The starting design is a 74-residue helical minibinder, modelled with its N-terminal loop tucked into a largely hydrophobic pocket of a polyketide cyclase/dehydrase from Catenulispora.

Target sequence: MWDYEFSATAEVTPHAVWTLWADPLGWHAWNDGVGEVELHGPFAAGTAFTMTPPGEDTIHMTITEVVPNQAWIDVCEVPGMLITTHHLIEDLGGGRTKVTYRTEITGEAADEVGPEIGPQICADFPDVVTKLLAVAASA

Starting binder: RVALKFIEEPKKLLEAFARMVYGLDLFKQYFSKEDLEEAKRIVKRFEKSGEPSEEDFKKAKKIQKAFYRNILAQ

The predicted pose of the binder on its target:
């Protein structure tokens, strides 16, 4: 298994963060890497979605779990590996919230291929989490 | 959600290619046959010269994008 996570805190409510996550067509406002997003159903477990960064091929994912104001999880299936990404909210109390992006690469190729591709997949986590919290704070 | 941040530093990109091209057979499945042979040639030139030409770096960036497409667009 290969894994990586990044967390940050801010003076925002869990709901302020959740509202931004639950609006995939709006993700481009705080996430430069998503490009065009298509959601093939509701923002709920079982829904497929795509991201097409400008000038790049379309990436296909499936939402596996949605817990309002707490978490949502997606998977990207690739040959010999499963890429699972957790988006987590922790209410710290006192008007503060911790957001975590965590990716796990599992499967028979994960130990050998994961260290090579994982850093490229997760490279934007610090920037994305920071921008997400900044936008949530301005709401 | 999966997003990519491609390697933009020429030396780092070619060092990654060397690991993938001469490493385990698992990496080779994510290249087309043509891209794998071109990547091998680029890596050999880089190993001799210590730096990539502008043409080789441009080809390597194209191959990097195709490699991730073969992984992620399945």
């Amino acid at each position: 298994m290969w894994d990586y996570e990044f967390s940050a805190t801010a003076e925002v409510t869990p709901h302020a963060v959740w509202t931004l996550w639950a609006d995939p067509l709006g993700w481009h406002a705080w996430n430069d890497g998503v490009g065009e997003v298509e959601l093939h159903g509701p923002f709920a477990a079982g829904t497929a979605f795509t991201m097409t960064p400008p000038g790049e091929d379309t990436i296909h994912m499936t939402i596996t779990e949605v817990v309002p104001n707490q978490a949502w999880i997606d998977v990207c299936e690739v040959p010999g590996m499963l890429i699972t990404t957790h988006h987590l909210i922790e209410d710290l109390g006192g008007g503060r919230t911790k957001v975590t992006y965590r990716t796990e690469i599992t499967g028979e190729a994960a130990d050998e291929v994961g260290p090579e591709i994982g850093p490229q997949i997760c490279a934007d986590f610090p920037d994305v989490v920071t921008k997400l919290l900044a936008v949530a704070a301005s709401a | 959600r999966v997003a990519l941040k491609f390697i933009e530093e020429p030396k780092k990109l070619l060092e990654a290619f060397a690991r993938m091209v001469y490493g385990l057979d698992l990496f080779k499945q994510y290249f087309s046959k043509e891209d794998l042979e071109e990547a091998k040639r680029i890596v050999k030139r880089f190993e001799k010269s210590g730096e990539p030409s502008e043409e080789d770096f441009k080809k390597a960036k194209k191959i990097q994008k195709a490699f991730y497409r073969n992984i992620l667009a399945q």

Binder Arg1 forms a salt bridge with target Asp124, while binder Val2 sits among the pocket's nonpolar side chains. Outside the pocket, binder residues 19 to 30 lie along the target helix carrying Glu112, Val113 and Glu116, and the binder's fourth helix reaches target Glu56 and Asp57.

All structures and binding effects here are computed and would need experiments to confirm them. Each trial makes one substitution in the parent sequence, the best design so far.

## Trial 1: A3R

Would the A3R variant bind better or worse than the starting design? Worse; predicted binding drops. Binder Ala3 only grazes the pocket, near target Gly33, Met51 and Asp124. The arginine variant cannot be placed reliably, so contacts do not explain the drop. Alanine stays.

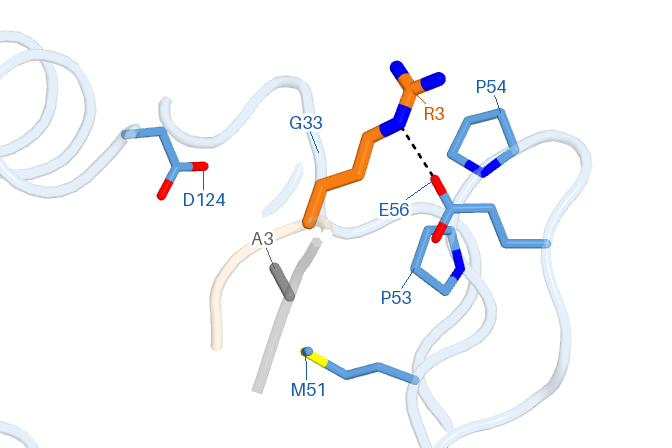
A3R, with the old side chain gray, the new one orange, and target residues including Gly33, Glu56 and Asp124 blue. Only one of the repeated predictions is pictured each time, with dashes for its possible hydrogen bonds; the text follows the consensus of the predictions, so the two can differ.

## Trial 2: F27I

Is F27I a gain, a loss or neutral for binding? A large predicted gain. In the binder's second helix, Ile27 rests against target Val113 and Glu116, as phenylalanine did. The backbones of binder residues 25 to 27 now hydrogen-bond to target Glu112, and binder Leu24 reaches target Glu116. The smaller side chain probably lets the start of this helix settle against the carboxylate. F27I is carried forward.

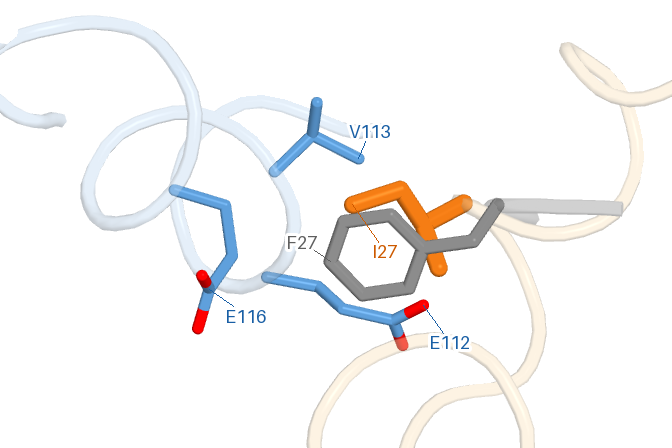
F27I beside target Glu112, Val113 and Glu116.

## Trial 3: I27E

Is the effect of I27E on affinity positive, negative or null? Strongly negative, by prediction. Binder Ile27 covers target Val113 between two glutamates. The variant has no dependable placement, but another acid here would plausibly repel both and give up the hydrophobic contact. Isoleucine stays.

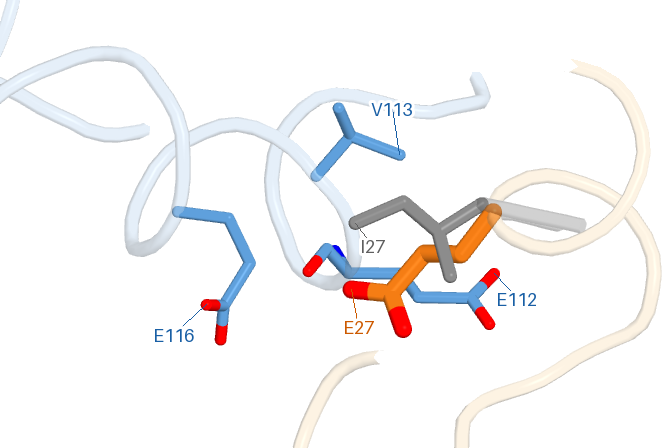
I27E beside target Glu112, Val113 and Glu116.

## Trial 4: A3W

Does A3W reduce the binder's hold on the target? Yes, the modelled hold is much reduced. Binder Ala3 lightly brushes target Gln120, Ile121 and Asp124. Tryptophan's rigid rings may not fit there, though the variant's position is too uncertain to tell. The parent sequence stands.

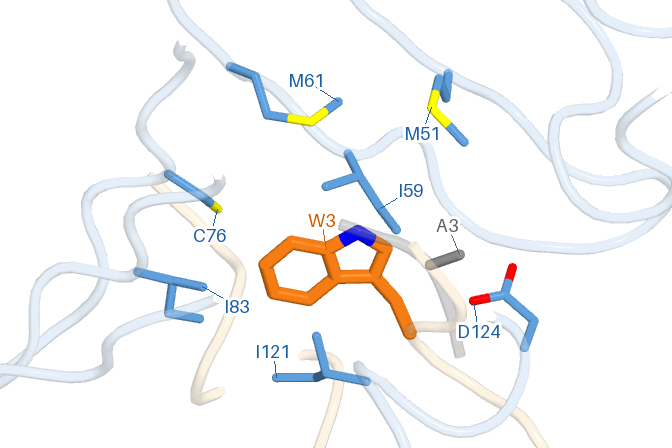
A3W laid onto the parent's pose, near target Met51, Ile59, Ile121 and Asp124.

## Trial 5: Y30T

Which binds more tightly, Y30T or the parent sequence? The parent, by a wide predicted margin, and it is kept. Binder Tyr30 hydrogen-bonds to the backbone of target Pro79 and lies against that proline, Met81 and Val113. Threonine is probably too short for either job, and no clear binding mode emerges.

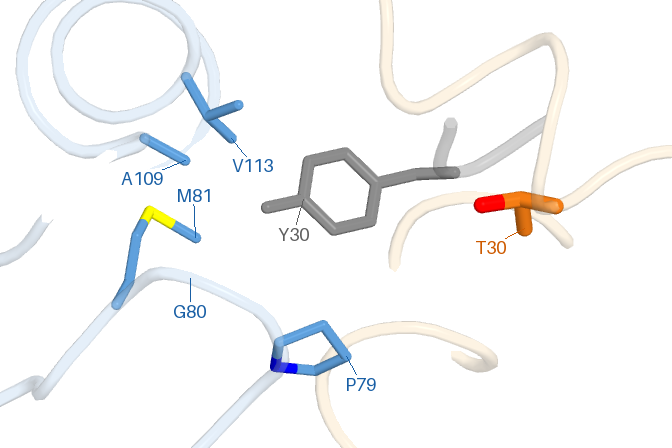
Y30T with target Pro79, Met81 and Val113.

## Trial 6: R19N

Does R19N make a better or a worse binder? A much worse one, as computed. Arg19, in the binder's first helix, forms a salt bridge with target Glu116. The variant's fit is unresolved, but short, neutral asparagine cannot replace that pairing, which likely accounts for the result. Arginine remains.

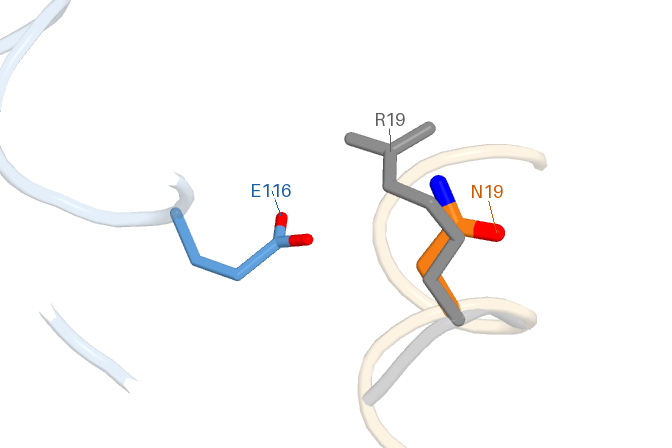
R19N laid onto the parent's pose, near target Glu116.

## Trial 7: F6E

If you ordered F6E, should you expect better or worse binding? Far worse; predicted binding falls sharply. Binder Phe6 leans on target Glu56. Glutamate would remove the ring and bring like charges together, a reasonable explanation although the variant lacks a trustworthy pose. Phenylalanine stays.

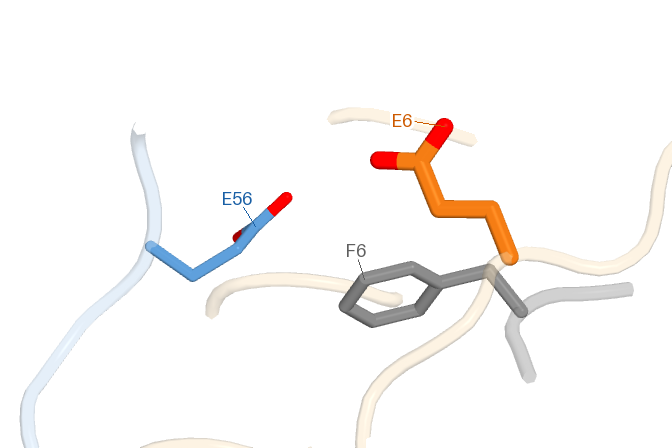
F6E laid onto the parent's pose, near target Glu56.

## Trial 8: R19Y

Would you call R19Y a gain, a loss or neutral? A large predicted loss, so it is dropped. Tyrosine is longer than asparagine but also uncharged, which suggests that size cannot stand in for binder Arg19's salt bridge to target Glu116. Its own contacts are uncertain.

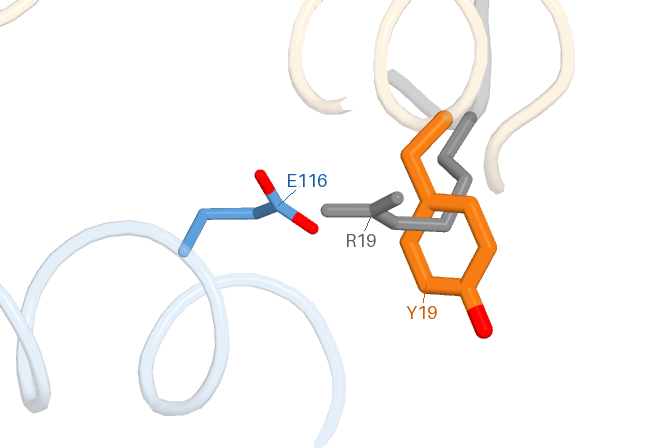
R19Y with target Glu116.

## Trial 9: R19H

Does R19H have a positive, negative or null effect on affinity? The computed effect is strongly negative, again without a reliable placement. Histidine is shorter than arginine and mostly uncharged at neutral pH, so it presumably pairs poorly with target Glu116. Binder Arg19 is retained.

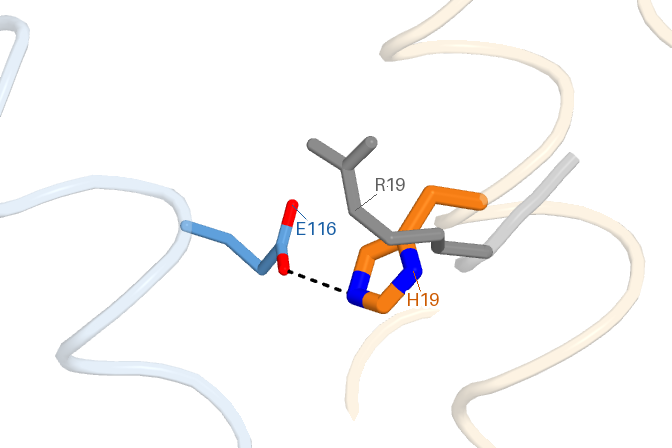
R19H with target Glu116.

## Trial 10: D25L

Does D25L loosen the binder's grip? Yes, the predicted grip is far weaker, and the pose is doubtful. Binder Asp25 bonds to target Glu112 through its backbone, so that contact alone does not explain the loss. Aspartate may stabilize the start of the second helix, and it stays.

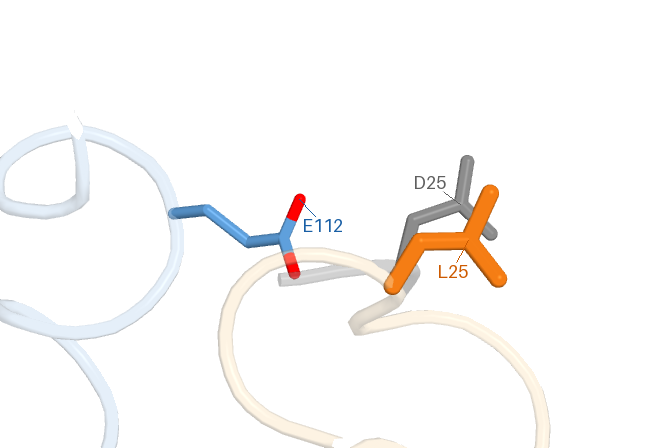
D25L laid onto the parent's pose, near target Glu112.

## Trial 11: V2A

Between V2A and the parent sequence, which binds more tightly? The parent is predicted to, by far. Binder Val2 nestles among target Ile59, Met61, Cys76, Ile83 and Ile121. Alanine would likely leave this pocket underfilled, though the variant finds no convincing position. Valine remains.

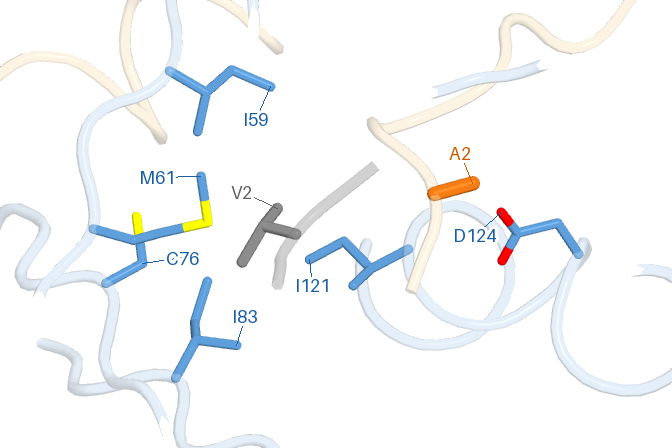
V2A laid onto the parent's pose, among target Ile59, Met61, Cys76, Ile83 and Ile121.

## Trial 12: R69V

Is the binder better or worse with R69V? Much worse, by prediction. In the binder's fourth helix, valine still touches target Asp57 but loses arginine's salt bridge to it. Charge therefore seems to matter more than simple contact, and arginine is kept.

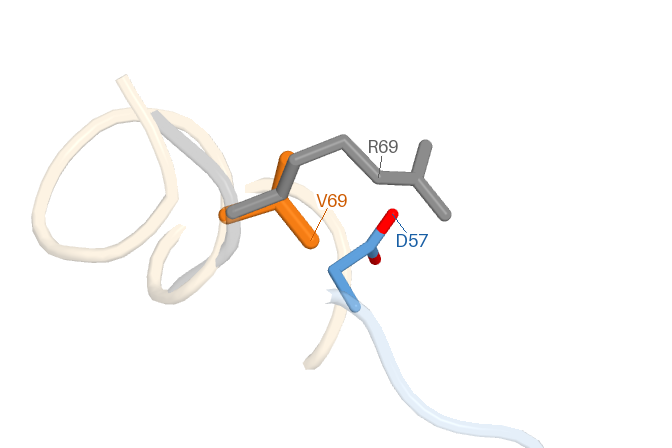
R69V with target Asp57.

## Trial 13: V2L

Would V2L bind better or worse than the parent sequence? Worse; modelled binding drops. Leucine keeps most of valine's pocket partners but loses target Met61, and binder Lys65 loses a hydrogen bond to the backbone of target Gly55. Taken with V2A, this suggests a pocket matched to valine's size and shape. Valine stays.

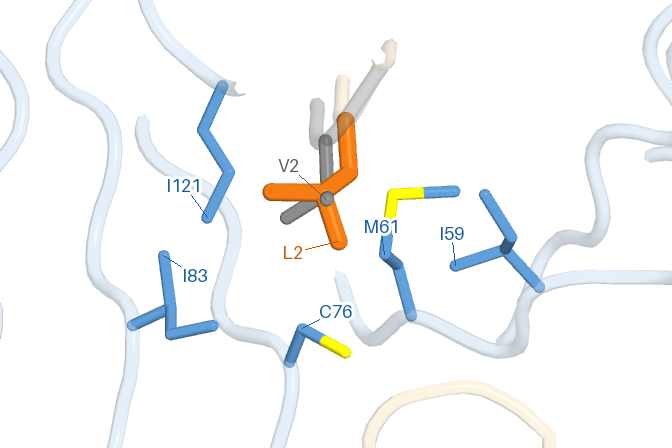
V2L among target Ile59, Met61, Cys76, Ile83 and Ile121.

## Trial 14: L24G

Does L24G count as a gain, a loss or neutral? A large computed gain. Binder Leu24 rested on target Glu112 and Glu116, whereas glycine gives Glu112 a backbone hydrogen bond. Binder Ile27 now touches that glutamate too, and binder Tyr68 bonds to the backbone of target Glu116, while some hydrophobic contacts shift elsewhere. Glycine's flexibility may let the loop wrap around the carboxylate. L24G joins F27I in the parent sequence.

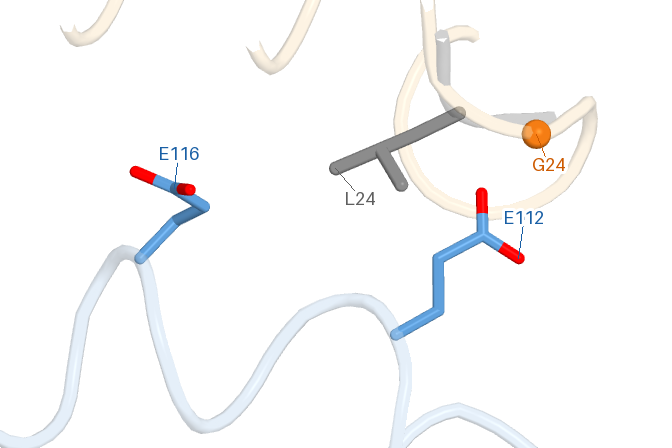
L24G with target Glu112 and Glu116.

## Trial 15: A3R

In the L24G/F27I parent, is the effect of A3R positive, negative or null? Positive for predicted affinity. Where alanine made only glancing contact, binder Arg3 lies against target Gly33 and Pro53 and forms a salt bridge with Glu56. Binder Leu4 gains contact with target Ile117 and Ile121, although binder Tyr68's new hydrogen bond and some other packing are lost.

The same substitution ranked worse in trial 1, so its value depends on the surrounding sequence. Perhaps L24G/F27I seats the binder so that arginine can reach a partner. A3R is carried forward.

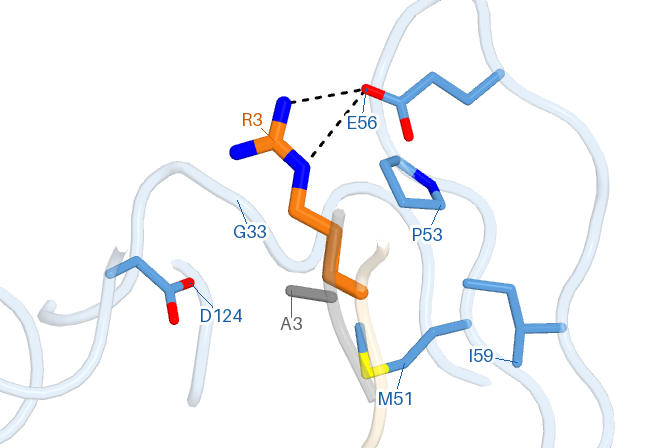
A3R with target Gly33, Pro53, Glu56 and Asp124.

## Trial 16: D25Y

Does D25Y weaken the hold on the target? Yes, the expected hold is reduced. The backbone bond to target Glu112 survives, but binder Val2, Leu26 and Ile71 lose contact with target Cys76, Glu112 and Met81, respectively, while Leu26 picks up target Ala109. As with D25L, aspartate's role may be to shape the start of the helix. It is retained.

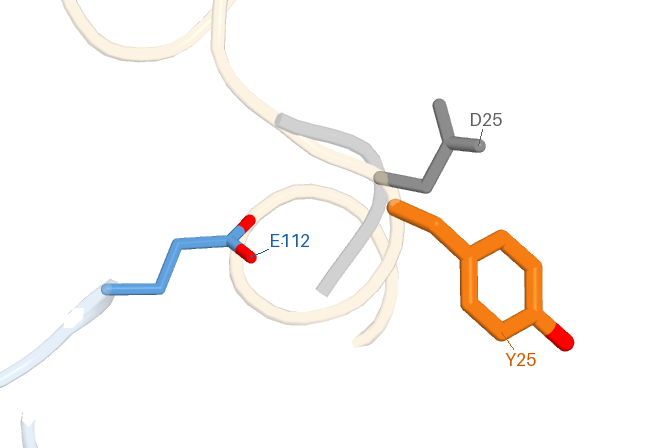
D25Y with target Glu112.

## Trial 17: L72F

Which binds more tightly, L72F or the parent sequence? Neither; the predictions look about equivalent. Binder Leu72 scarcely reaches target Ile59 and Val78, while phenylalanine presses against both, plus Cys76, Ile83 and Ile121. The binder's N-terminal loop gains some contacts and loses others, including Val2's with target Ile83 and Leu4's with target Ile117. These changes may cancel, and leucine stays.

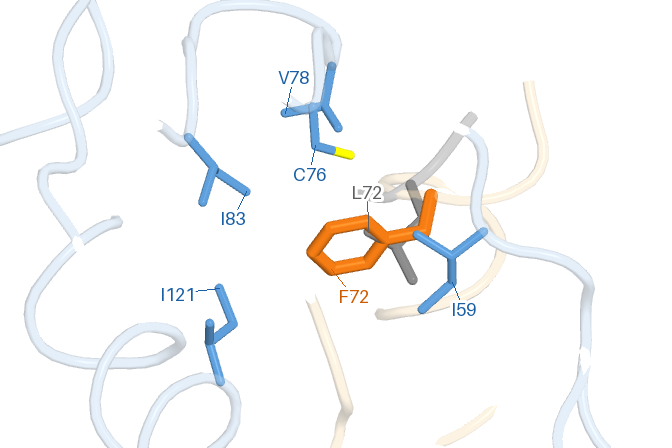
L72F among target Ile59, Cys76, Val78, Ile83 and Ile121.

## Trial 18: L26M

Does L26M turn this into a better or a worse binder? A worse one, as modelled. Methionine keeps leucine's contacts with target Glu112 and extends to Glu108 and Ala109. However, binder Ile71 parts from target Met81, and binder Gln74 from target His60. Those losses may outweigh the local gain. Leucine is kept.

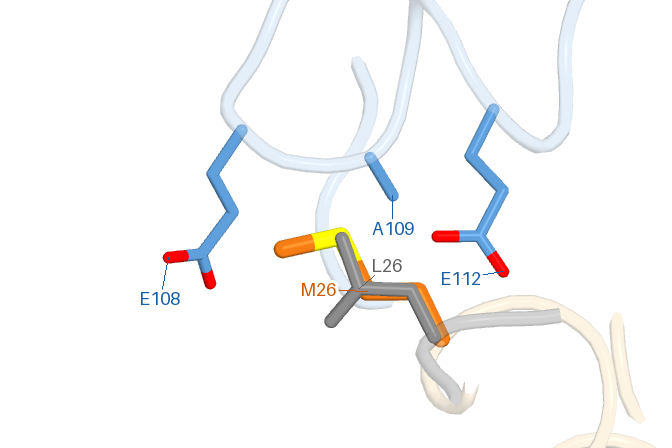
L26M with target Glu108, Ala109 and Glu112.

## Trial 19: I71V

Would I71V bind better or worse than the parent sequence? Neither; predicted binding is about the same. Valine keeps binder Ile71's contact with target Ile117 but not Met81, and binder Leu26 stops resting on target Glu112. These contacts appear dispensable here. The parent sequence is unchanged.

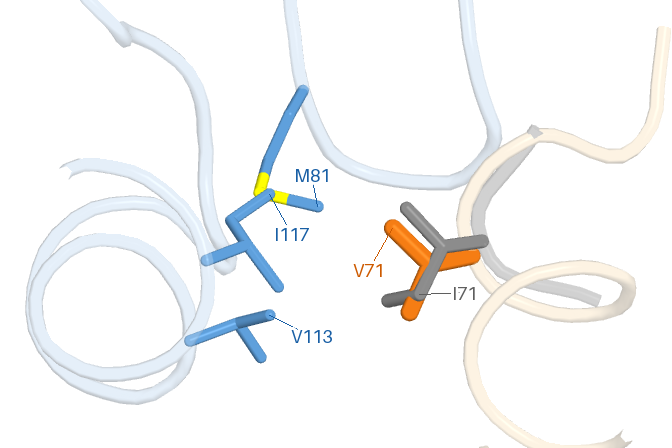
I71V with target Met81, Val113 and Ile117.

## What the predictions favor

The best design overall is A3R/L24G/F27I, with a confidently modelled interface and far better predicted binding than the start.

Final sequence: RVRLKFIEEPKKLLEAFARMVYGGDLIKQYFSKEDLEEAKRIVKRFEKSGEPSEEDFKKAKKIQKAFYRNILAQ

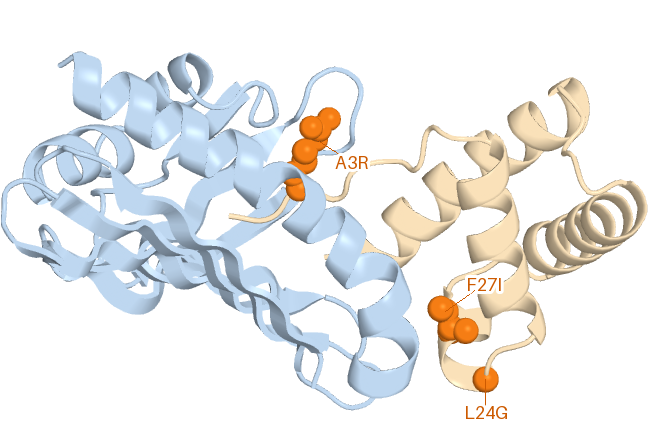
The final complex, with the target pale blue, the binder pale orange and the A3R/L24G/F27I substitutions as orange spheres.

In the pocket, the predictions favor valine at binder position 2 over both alanine and leucine. Binder Arg1 pairs with target Asp124 in the starting and final designs, though it is never varied. At binder position 3, arginine helps in the L24G/F27I background but not in the starting design.

Along the target helix, they favor a binder backbone that hydrogen-bonds to target Glu112, supported by binder Gly24, Asp25, Leu26 and a compact, hydrophobic Ile27. Around the edges, they favor long, positive side chains at binder positions 19 and 69, facing target Glu116 and Asp57, and the aromatic rings of binder Phe6 and Tyr30.

They argue against acids at binder positions 6 and 27, tryptophan at 3, bulky replacements at 25, methionine at 26 and neutral residues at 19 or 69. Extra contact alone, as at binder position 72, need not improve predicted binding, so judge each substitution by what happens across the whole interface.